# Reshaping a nanobody against a rhodanese domain

A surface that mixes hydrophobic side chains, exposed backbone and carboxylates asks several things of a binder at once. The nonpolar groups need covering, the backbone needs precisely aligned hydrogen bonds, and the acids need polar partners to replace any water they lose. The target here, a rhodanese domain-containing protein from unclassified Candidatus Melainabacteria, presented such a surface to a nanobody.

Target sequence: MPEDLISKEEAVRKITSGDDVYIIDARSEEIYTEDSDQIMGAIHLPETIAHEVYMRLPKDKEYLIYTSKGKENESKRIADFFRKQGFTAYAINGGYEEWRDSALPIEPINASGTPLL

Starting nanobody: QVKLEESGGGLVQAGGSLRLSCAASERPSGLKTWAWFRQAPGAEREFVAVIDWAIDIAYYADSVKGRFTISRDNAKVTVYLQMNNLKREDTAVYFCAVTKLNGFPTRESVYQYWGQGTQVTVSS

The two are predicted to dock like this:
């Protein structure tokens, strides 16, 4: 596995071993809201926002970054950007869809109640 | 049920400042991300600013960057929007919104709890 890539199995191991990790959902706003689900506990941080806020992110975390299946170039690019800034970062191979299809933990994105009043 | 209460709106001259507040009625552990949206007359509601509570990091719409600051007060379970150098185009009803998800979502469909809104009117 390339240095900037981890398997979903390695990602699960990091999450469950007590490692101090942030899971980053880097899908675009459009895909994020259309897909309705995310990896449990993920932080939604699209690439454009990441480039604006990275200086304030904690550096004592491991950053596990995912996008959609077939868009691993995007998550690898974001992980590479983070590593160049001094973060520990990896792209999760197979994206959100392989995670979901492996029955790994997910949670809903869209509010079940639409905005009221 | 979480209830959000906005305050601090009003009438202000262009170039002036206002500070909006959004307080939660209770402190459920799931209030992770707080945002301000606004709606001008005849327009769709638009994103203004978002803050991830735990990491205390903010992100802004381009139209307000450098003029607006979102911040939080952990003890009061309150989020603020400091609005400086106000322009006529900032005239809108401002809504506070909260989601149990982490991060920087900018679309309103992600937000579960909404305040009633507070009017901000910027005169020439």
């Amino acid at each position: 596995m390339p240095e900037d890539l981890i398997s979903k199995e390695e990602a699960v191991r990091k999450i469950t071993s007590g490692d101090d990790v942030y899971i980053i959902d880097a899908r675009s706003e459009e895909i994020y809201t259309e897909d309705s689900d995310q990896i449990m506990g993920a932080i939604h941080l699209p690439e454009t926002i990441a480039h604006e806020v990275y200086m304030r992110l904690p550096k004592d975390k491991e950053y596990l970054i995912y996008t959609s299946k077939g868009k691993e170039n995007e998550s690898k690019r974001i992980a590479d950007f983070f590593r160049k800034q001094g973060f520990t970062a990896y792209a999760i191979n197979g994206g959100y869809e392989e995670w979901r299809d492996s029955a790994l933990p997910i949670e809903p994105i869209n509010a079940s109640g639409t905005p009221l009043l | 049920q979480v209830k959000l209460e906005e305050s601090g709106g009003g009438l202000v001259q262009a170039g002036g400042s206002l500070r909006l507040s959004c307080a939660a009625s209770e402190r459920p552990s799931g209030l992770k991300t707080w945002a301000w949206f606004r709606q001008a007359p005849g327009a769709e509601r638009e994103f203004v600013a978002v803050i991830d509570w735990a990491i205390d990091i903010a992100y802004y719409a381009d139209s307000v960057k450098g003029r607006f600051t979102i911040s939080r007060d952990n003890a009061k379970v309150t989020v603020y929007l400091q609005m400086n150098n106000l322009k006529r185009e900032d005239t809108a009803v401002y809504f506070c919104a909260v989601t149990k998800l982490n991060g920087f979502p900018t679309r309103e469909s992600v937000y579960q709890y909404w305040g009633q809104g507070t009017q901000v009117t910027v005169s020439s």

Every structure and every verdict on binding came from prediction, not measurement. Residues are numbered sequentially along each chain, without an antibody numbering scheme.

In the starting model, the binder's CDR3 loop paired the backbone of Asn102 and Phe104 with that of target His44, while Thr106 and Arg107 met the target helix carrying Glu29, Glu30 and Thr33. In CDR2, Ile57 and Tyr59 covered the target's stretch from Ile49 to Leu57, and framework Lys65 formed a salt bridge with target Glu52. Each design was built on and compared with the baseline, meaning the best sequence up to that point.

## Design 1: Ile55Leu, Phe104Tyr and Tyr111His

Ile55Leu in CDR2, with Phe104Tyr and Tyr111His in CDR3, gave a far poorer predicted binder. Binder Ile55 had rested on target Tyr22, Phe104 had covered target Leu45 and Ile49, and Tyr111 had only grazed target Ala111.

The variant could not be placed reliably, so its contacts were unknown. A tyrosine hydroxyl may have been costly to bury in a nonpolar patch, but the three effects could not be separated.

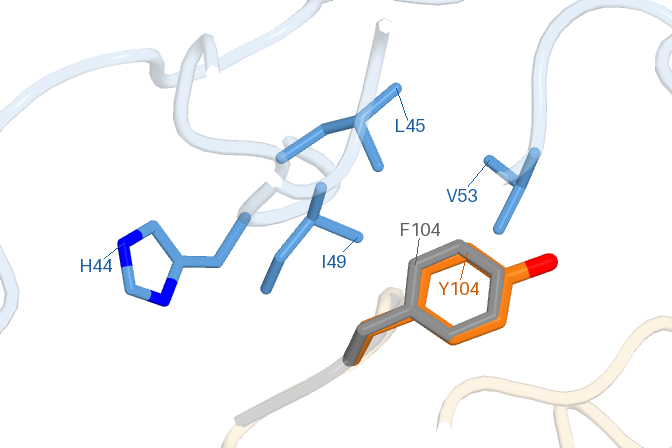
Phe104Tyr beside target His44, Leu45 and Ile49, with the old side chain gray, the new one orange and target residues blue. Only one of the repeated predictions is pictured each time, with dashes for its possible hydrogen bonds; the text follows the consensus of the predictions, so the two can differ.

## Design 2: Leu101Tyr, Asn102Leu and Glu108Val

Predicted affinity decreased sharply with the CDR3 substitutions Leu101Tyr, Asn102Leu and Glu108Val.

Binder Leu101 had lain against target Ile109 and Asn102 against target Ile43, while Glu108 hardly reached the target. No dependable pose emerged. A bulkier ring at 101 or the loss of two polar side chains could have disturbed the loop, and the starting sequence remained the baseline.

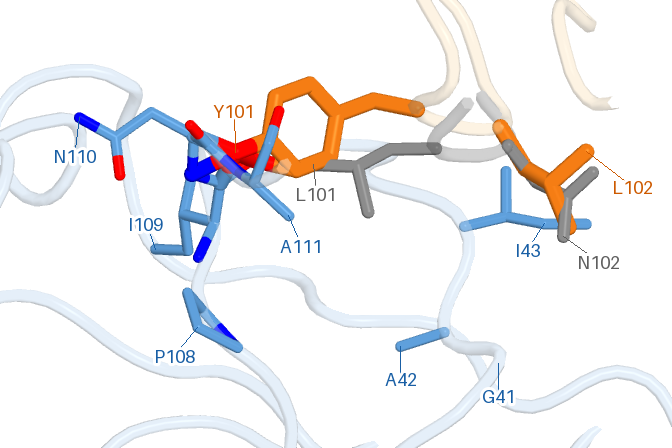
Leu101Tyr and Asn102Leu near target Ile43 and Ile109.

## Design 3: Tyr59Phe, Asn102Asp and Phe104Trp

With Tyr59Phe, Asn102Asp and Phe104Trp, the modelled interface deteriorated severely. Binder Tyr59 had contacted target Ile49 and Glu52, and the other two positions had held the backbone of target His44.

The new binding mode was uncertain. Placing a negative charge and a larger ring around a closely fitted backbone pairing may have disrupted it, although the lost hydroxyl at 59 could also have mattered.

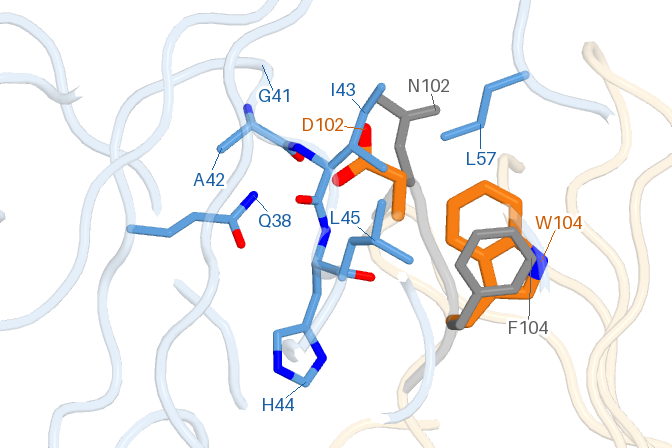
Asn102Asp and Phe104Trp laid onto the baseline pose, with target Ile43, His44 and Leu45.

## Design 4: Gly30Ser

The single CDR1 substitution Gly30Ser produced a better predicted binder and was carried forward. Neither residue touched the target consistently, so contacts did not explain the gain. Serine allows fewer backbone conformations than glycine and may have steadied the loop.

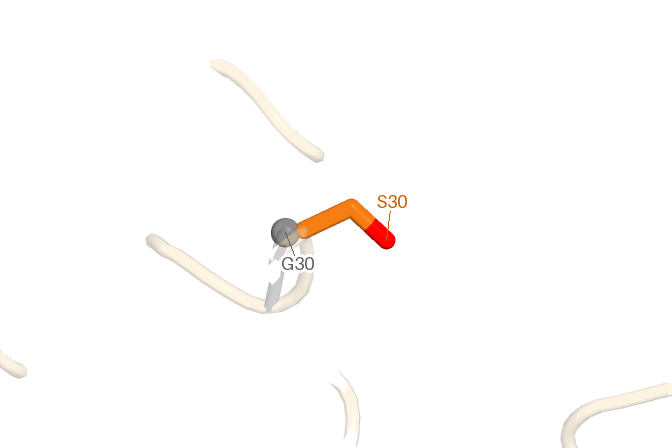
Gly30Ser, with no target residue close enough to be drawn.

## Design 5: Thr99Arg, Lys100Leu and Asn102Arg

When Thr99Arg, Lys100Leu and Asn102Arg entered CDR3 together, predicted affinity increased. Binder Thr99 had lacked a steady partner, whereas Arg99 lay against target Tyr32 and hydrogen-bonded to it. Arginine suits such a role because its long chain offers packing surface and ends in hydrogen-bond donors. Position 100 still made no steady contact, and Arg102 preserved the contacts with target Ile43 and His44.

Elsewhere, binder Ile55 reached target Ile43, Tyr59 reached target Val53, and Thr106 added a hydrogen bond to target Glu29. Binder Ser109 and Val110 loosened their hold on the target's Ile109 to Ala111 segment. Arg99 was a plausible contributor but was not tested alone, and all three substitutions joined the baseline.

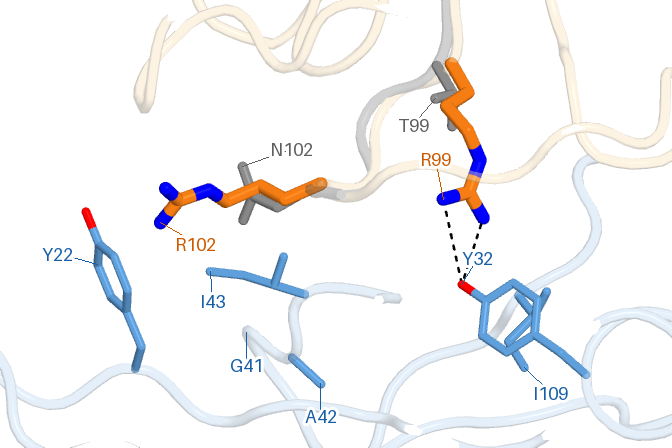
Asn102Arg and Thr99Arg with target Tyr22, Tyr32, Ile43 and Ile109.

## Design 6: Gln112Asn

Gln112Asn, late in CDR3, left predicted affinity essentially unchanged and was not kept. The glutamine had brushed target Ile109 and Ala111, and the shorter asparagine brushed target Ala111, Ser112 and Thr114. Exchanging one lightly engaged amide for another apparently mattered little.

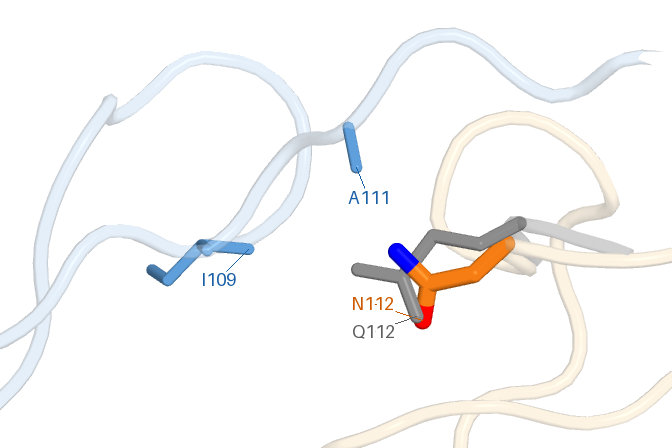
Gln112Asn beside target Ile109 and Ala111.

## Design 7: Gly103Arg

Gly103Arg alone made the nanobody a much poorer predicted binder. The glycine had made only glancing contact with target Ile43 and His44, but it sat between the two binder residues that paired with the target backbone.

No reliable complex was obtained. There may have been no room for a large side chain, or the loop may have needed backbone angles that favor glycine. A residue can matter even when it makes little contact.

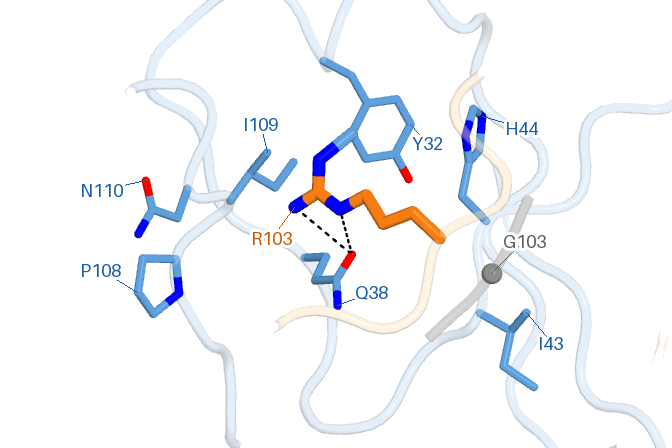
Gly103Arg among target Tyr32, Gln38, Ile43 and His44.

## Design 8: Gly103Glu and Arg107Asn

Combining Gly103Glu with Arg107Asn caused a large decrease in predicted affinity and left the pose unresolved. Binder Arg107 had stretched across target Glu29, Glu30 and Thr33, hydrogen-bonding to the last. Asparagine offered neither that reach nor a positive charge.

Side chains of opposite charge at 103 had now both accompanied large losses. That suggested a problem of space or conformation, though the second substitution clouded the comparison.

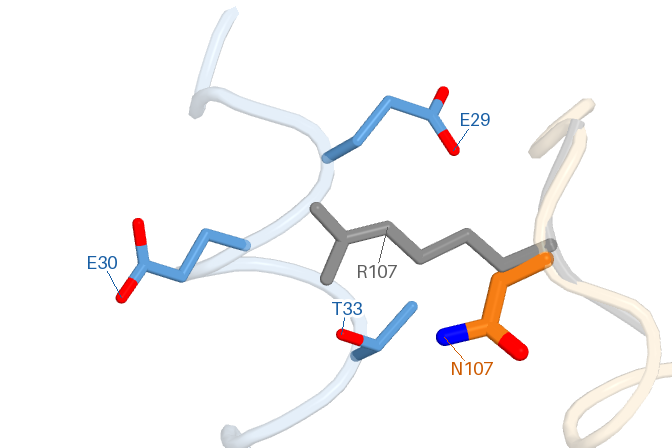
Arg107Asn laid onto the baseline pose, facing target Glu29, Glu30 and Thr33.

## Design 9: Thr106Arg and Arg107Leu

Thr106Arg and Arg107Leu moved a positive charge one place along CDR3, and the modelled interface deteriorated. Binder Arg106 formed a salt bridge with target Glu29 and touched target Ile49, but the hydrogen bonds made by Thr106 disappeared. Leu107 stayed against target Glu29 while giving up Glu30 and Thr33.

Binder Arg99 gained a hydrogen bond to the backbone of target Ile109, while CDR2 lost some packing. The new salt bridge apparently did not repay the loss of a broader polar network.

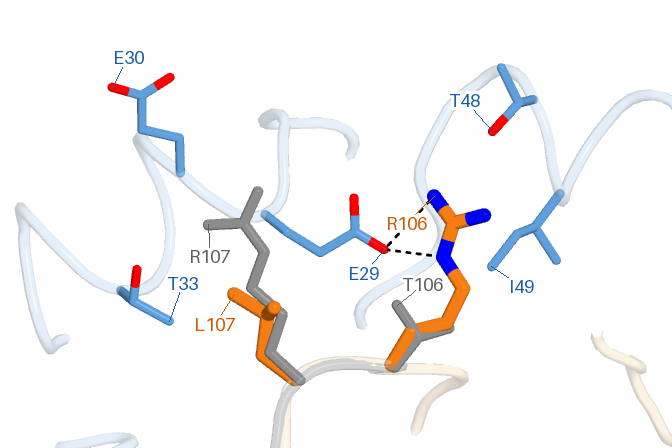
Arg107Leu and Thr106Arg with target Glu29, Glu30, Thr33 and Ile49.

## Design 10: Arg102Leu and Val110Ser

The pair Arg102Leu and Val110Ser yielded a far poorer predicted binder. Binder Leu102 retained both the packing against target Ile43 and the backbone bond to His44, and position 110 was marginal before and after.

These contacts did not account for so large a loss. Removing a positive charge near an acidic target was one possible cause.

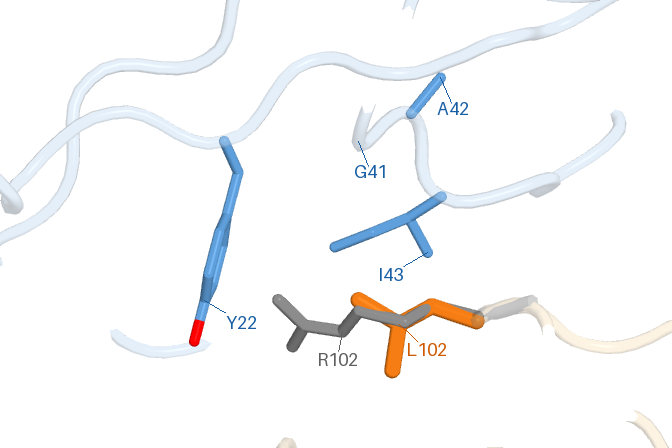
Arg102Leu beside target Tyr22 and Ile43.

## Design 11: Arg102His

With Arg102His as the only substitution, predicted affinity decreased steeply. Binder His102 hydrogen-bonded to target Asp20 and lay against Tyr22 and Ile43, but its backbone bond to target His44 was gone and the pose shifted.

Binder Tyr59 also parted from target Val53, Leu101 from target Glu107, and Arg107 from target Glu30. The ring seemed to find local partners at the expense of the wider alignment.

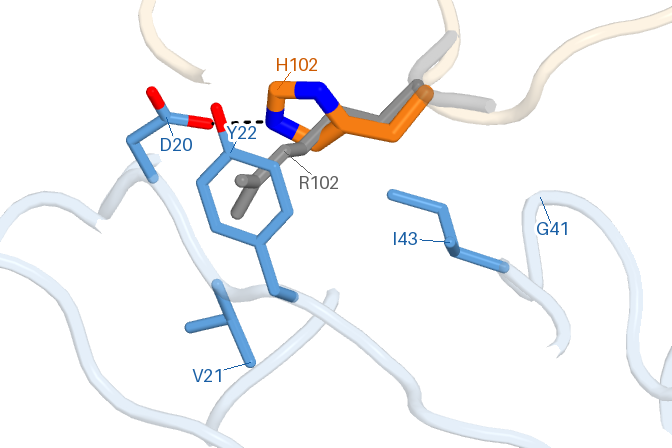
Arg102His with target Asp20, Tyr22 and Ile43, the old binder laid onto the new pose.

## Design 12: Ile57Phe, Val110Ser and Tyr113Ala

After Ile57Phe in CDR2 and Val110Ser and Tyr113Ala in CDR3, the modelled interface deteriorated greatly. Binder Ile57 had fitted against target Val53, Arg56 and Leu57. Phenylalanine missed Leu57, perhaps because a flat ring fitted less well than a branched chain. Neither Ser110 nor Ala113 held the target, though removing Tyr113 could have altered the loop's own support.

Binder Val2 and Leu100 gained contacts near the target's C-terminus, but Ile55 lost target Tyr22, Leu101 lost target Glu107, and Arg107 lost its hydrogen bond to target Thr33.

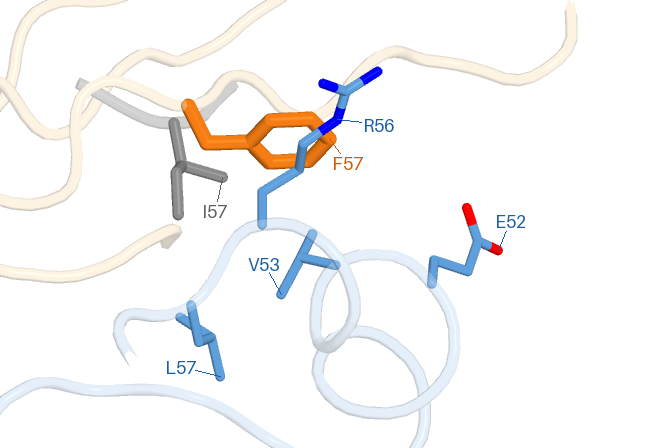
Ile57Phe against target Val53, Arg56 and Leu57.

## Design 13: Tyr59Arg and Phe104Arg

Tyr59Arg and Phe104Arg replaced two aromatic rings with cations, and the result was a much poorer predicted binder. Between them, the rings had covered target Leu45, Ile49, Glu52 and Val53.

The variant had no trustworthy pose. Charged groups were probably ill suited to this largely hydrophobic patch, even with a glutamate beside it.

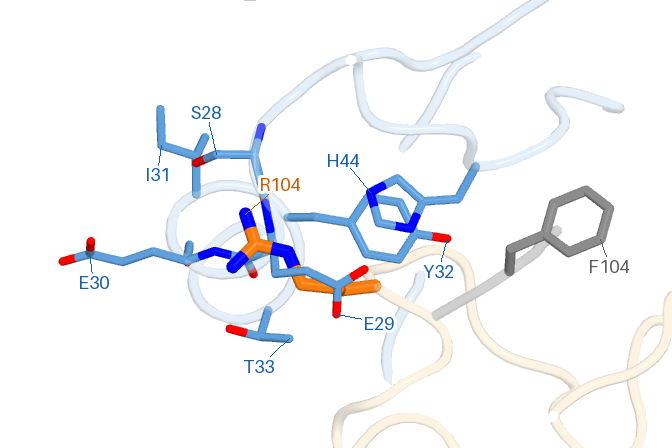
Phe104Arg laid onto the baseline pose, with target Glu29, Tyr32 and His44.

## Design 14: Phe104His, Thr106Arg and Val110Thr

The CDR3 substitutions Phe104His, Thr106Arg and Val110Thr greatly decreased predicted affinity, and no convincing complex formed in the model. Histidine is smaller and more polar than the phenylalanine that had covered target Leu45 and Ile49, and arginine displaced the threonine bonded to target Glu29. Either could have been responsible, and the lightly engaged position 110 could not be excluded.

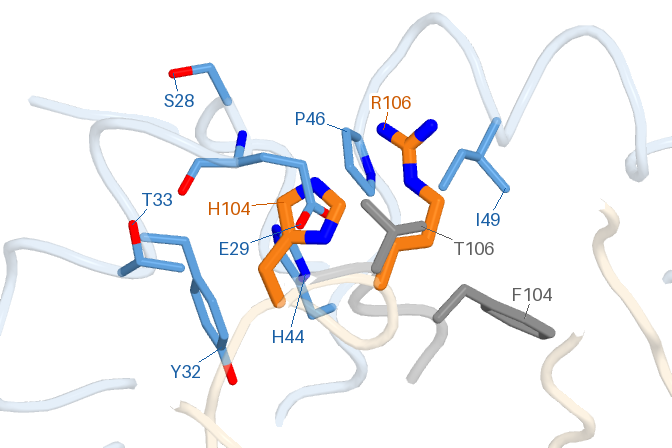
Phe104His and Thr106Arg laid onto the baseline pose, near target Glu29, His44 and Ile49.

## Design 15: Pro105Ser and Ser109Lys

With Pro105Ser and Ser109Lys in CDR3, the modelled interface improved, and both were kept. The old residues had only skimmed the target. Binder Ser105 now hydrogen-bonded to target Glu29, a bond that proline cannot donate, and Lys109 reached across target Thr33 to bond with its backbone.

Binder Thr106 gained packing against target Glu29, while Ile55 lost target Ile43, Leu101 lost target Glu107, and Arg107 lost its hydrogen bond to target Thr33. The added donors along the acidic helix plausibly outweighed those losses, though neither substitution was isolated.

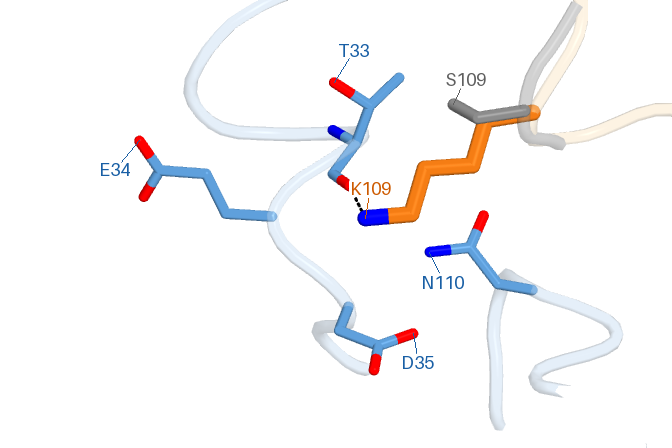
Ser109Lys beside target Thr33, Glu34 and Asp35.

## The resulting nanobody

Design 15 was the best overall and a far better predicted binder than the start, with a confidently modelled interface. It carried Gly30Ser, Thr99Arg, Lys100Leu, Asn102Arg, Pro105Ser and Ser109Lys.

Final sequence: QVKLEESGGGLVQAGGSLRLSCAASERPSSLKTWAWFRQAPGAEREFVAVIDWAIDIAYYADSVKGRFTISRDNAKVTVYLQMNNLKREDTAVYFCAVRLLRGFSTREKVYQYWGQGTQVTVSS

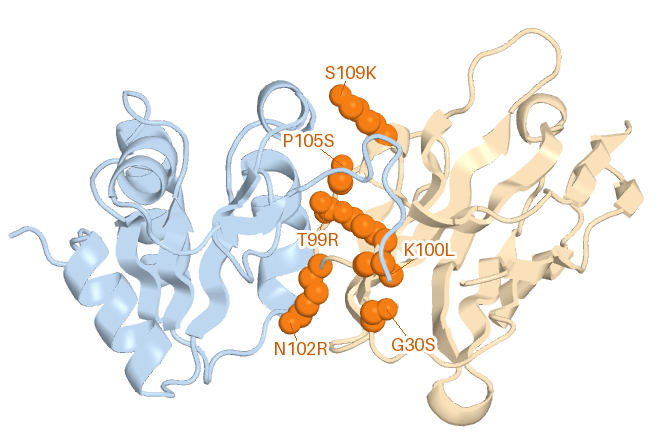
The whole final complex, with the target pale blue, the binder pale orange and side chains that differ from the start as orange spheres.

## What this target wants from a binder

The predictions favored a CDR3 whose positions 102 and 104 paired with the backbone of target His44, with glycine between them. Arginine or asparagine served at 102, and phenylalanine at 104 covered target Leu45 and Ile49. Binder Ile57 and Tyr59 extended that cover, with Lys65 pairing with target Glu52.

Along the target's acidic helix, the models favored hydrogen-bond donors and long cationic side chains: binder Arg99 at target Tyr32, Ser105 and Thr106 at target Glu29, Arg107 in a salt bridge with target Glu30, and Lys109 at target Thr33. Away from the interface, they preferred serine to glycine at binder position 30.

The clearest things to avoid were arginine at 103 and histidine at 102, each tested alone. Every design that replaced Phe104, Ile57, Tyr59, Thr106 or Arg107 was also a poorer predicted binder, although always with other substitutions present. Overall, the predictions favored preserving the backbone pairing and hydrophobic cover while adding polar contacts from positions that had been doing little.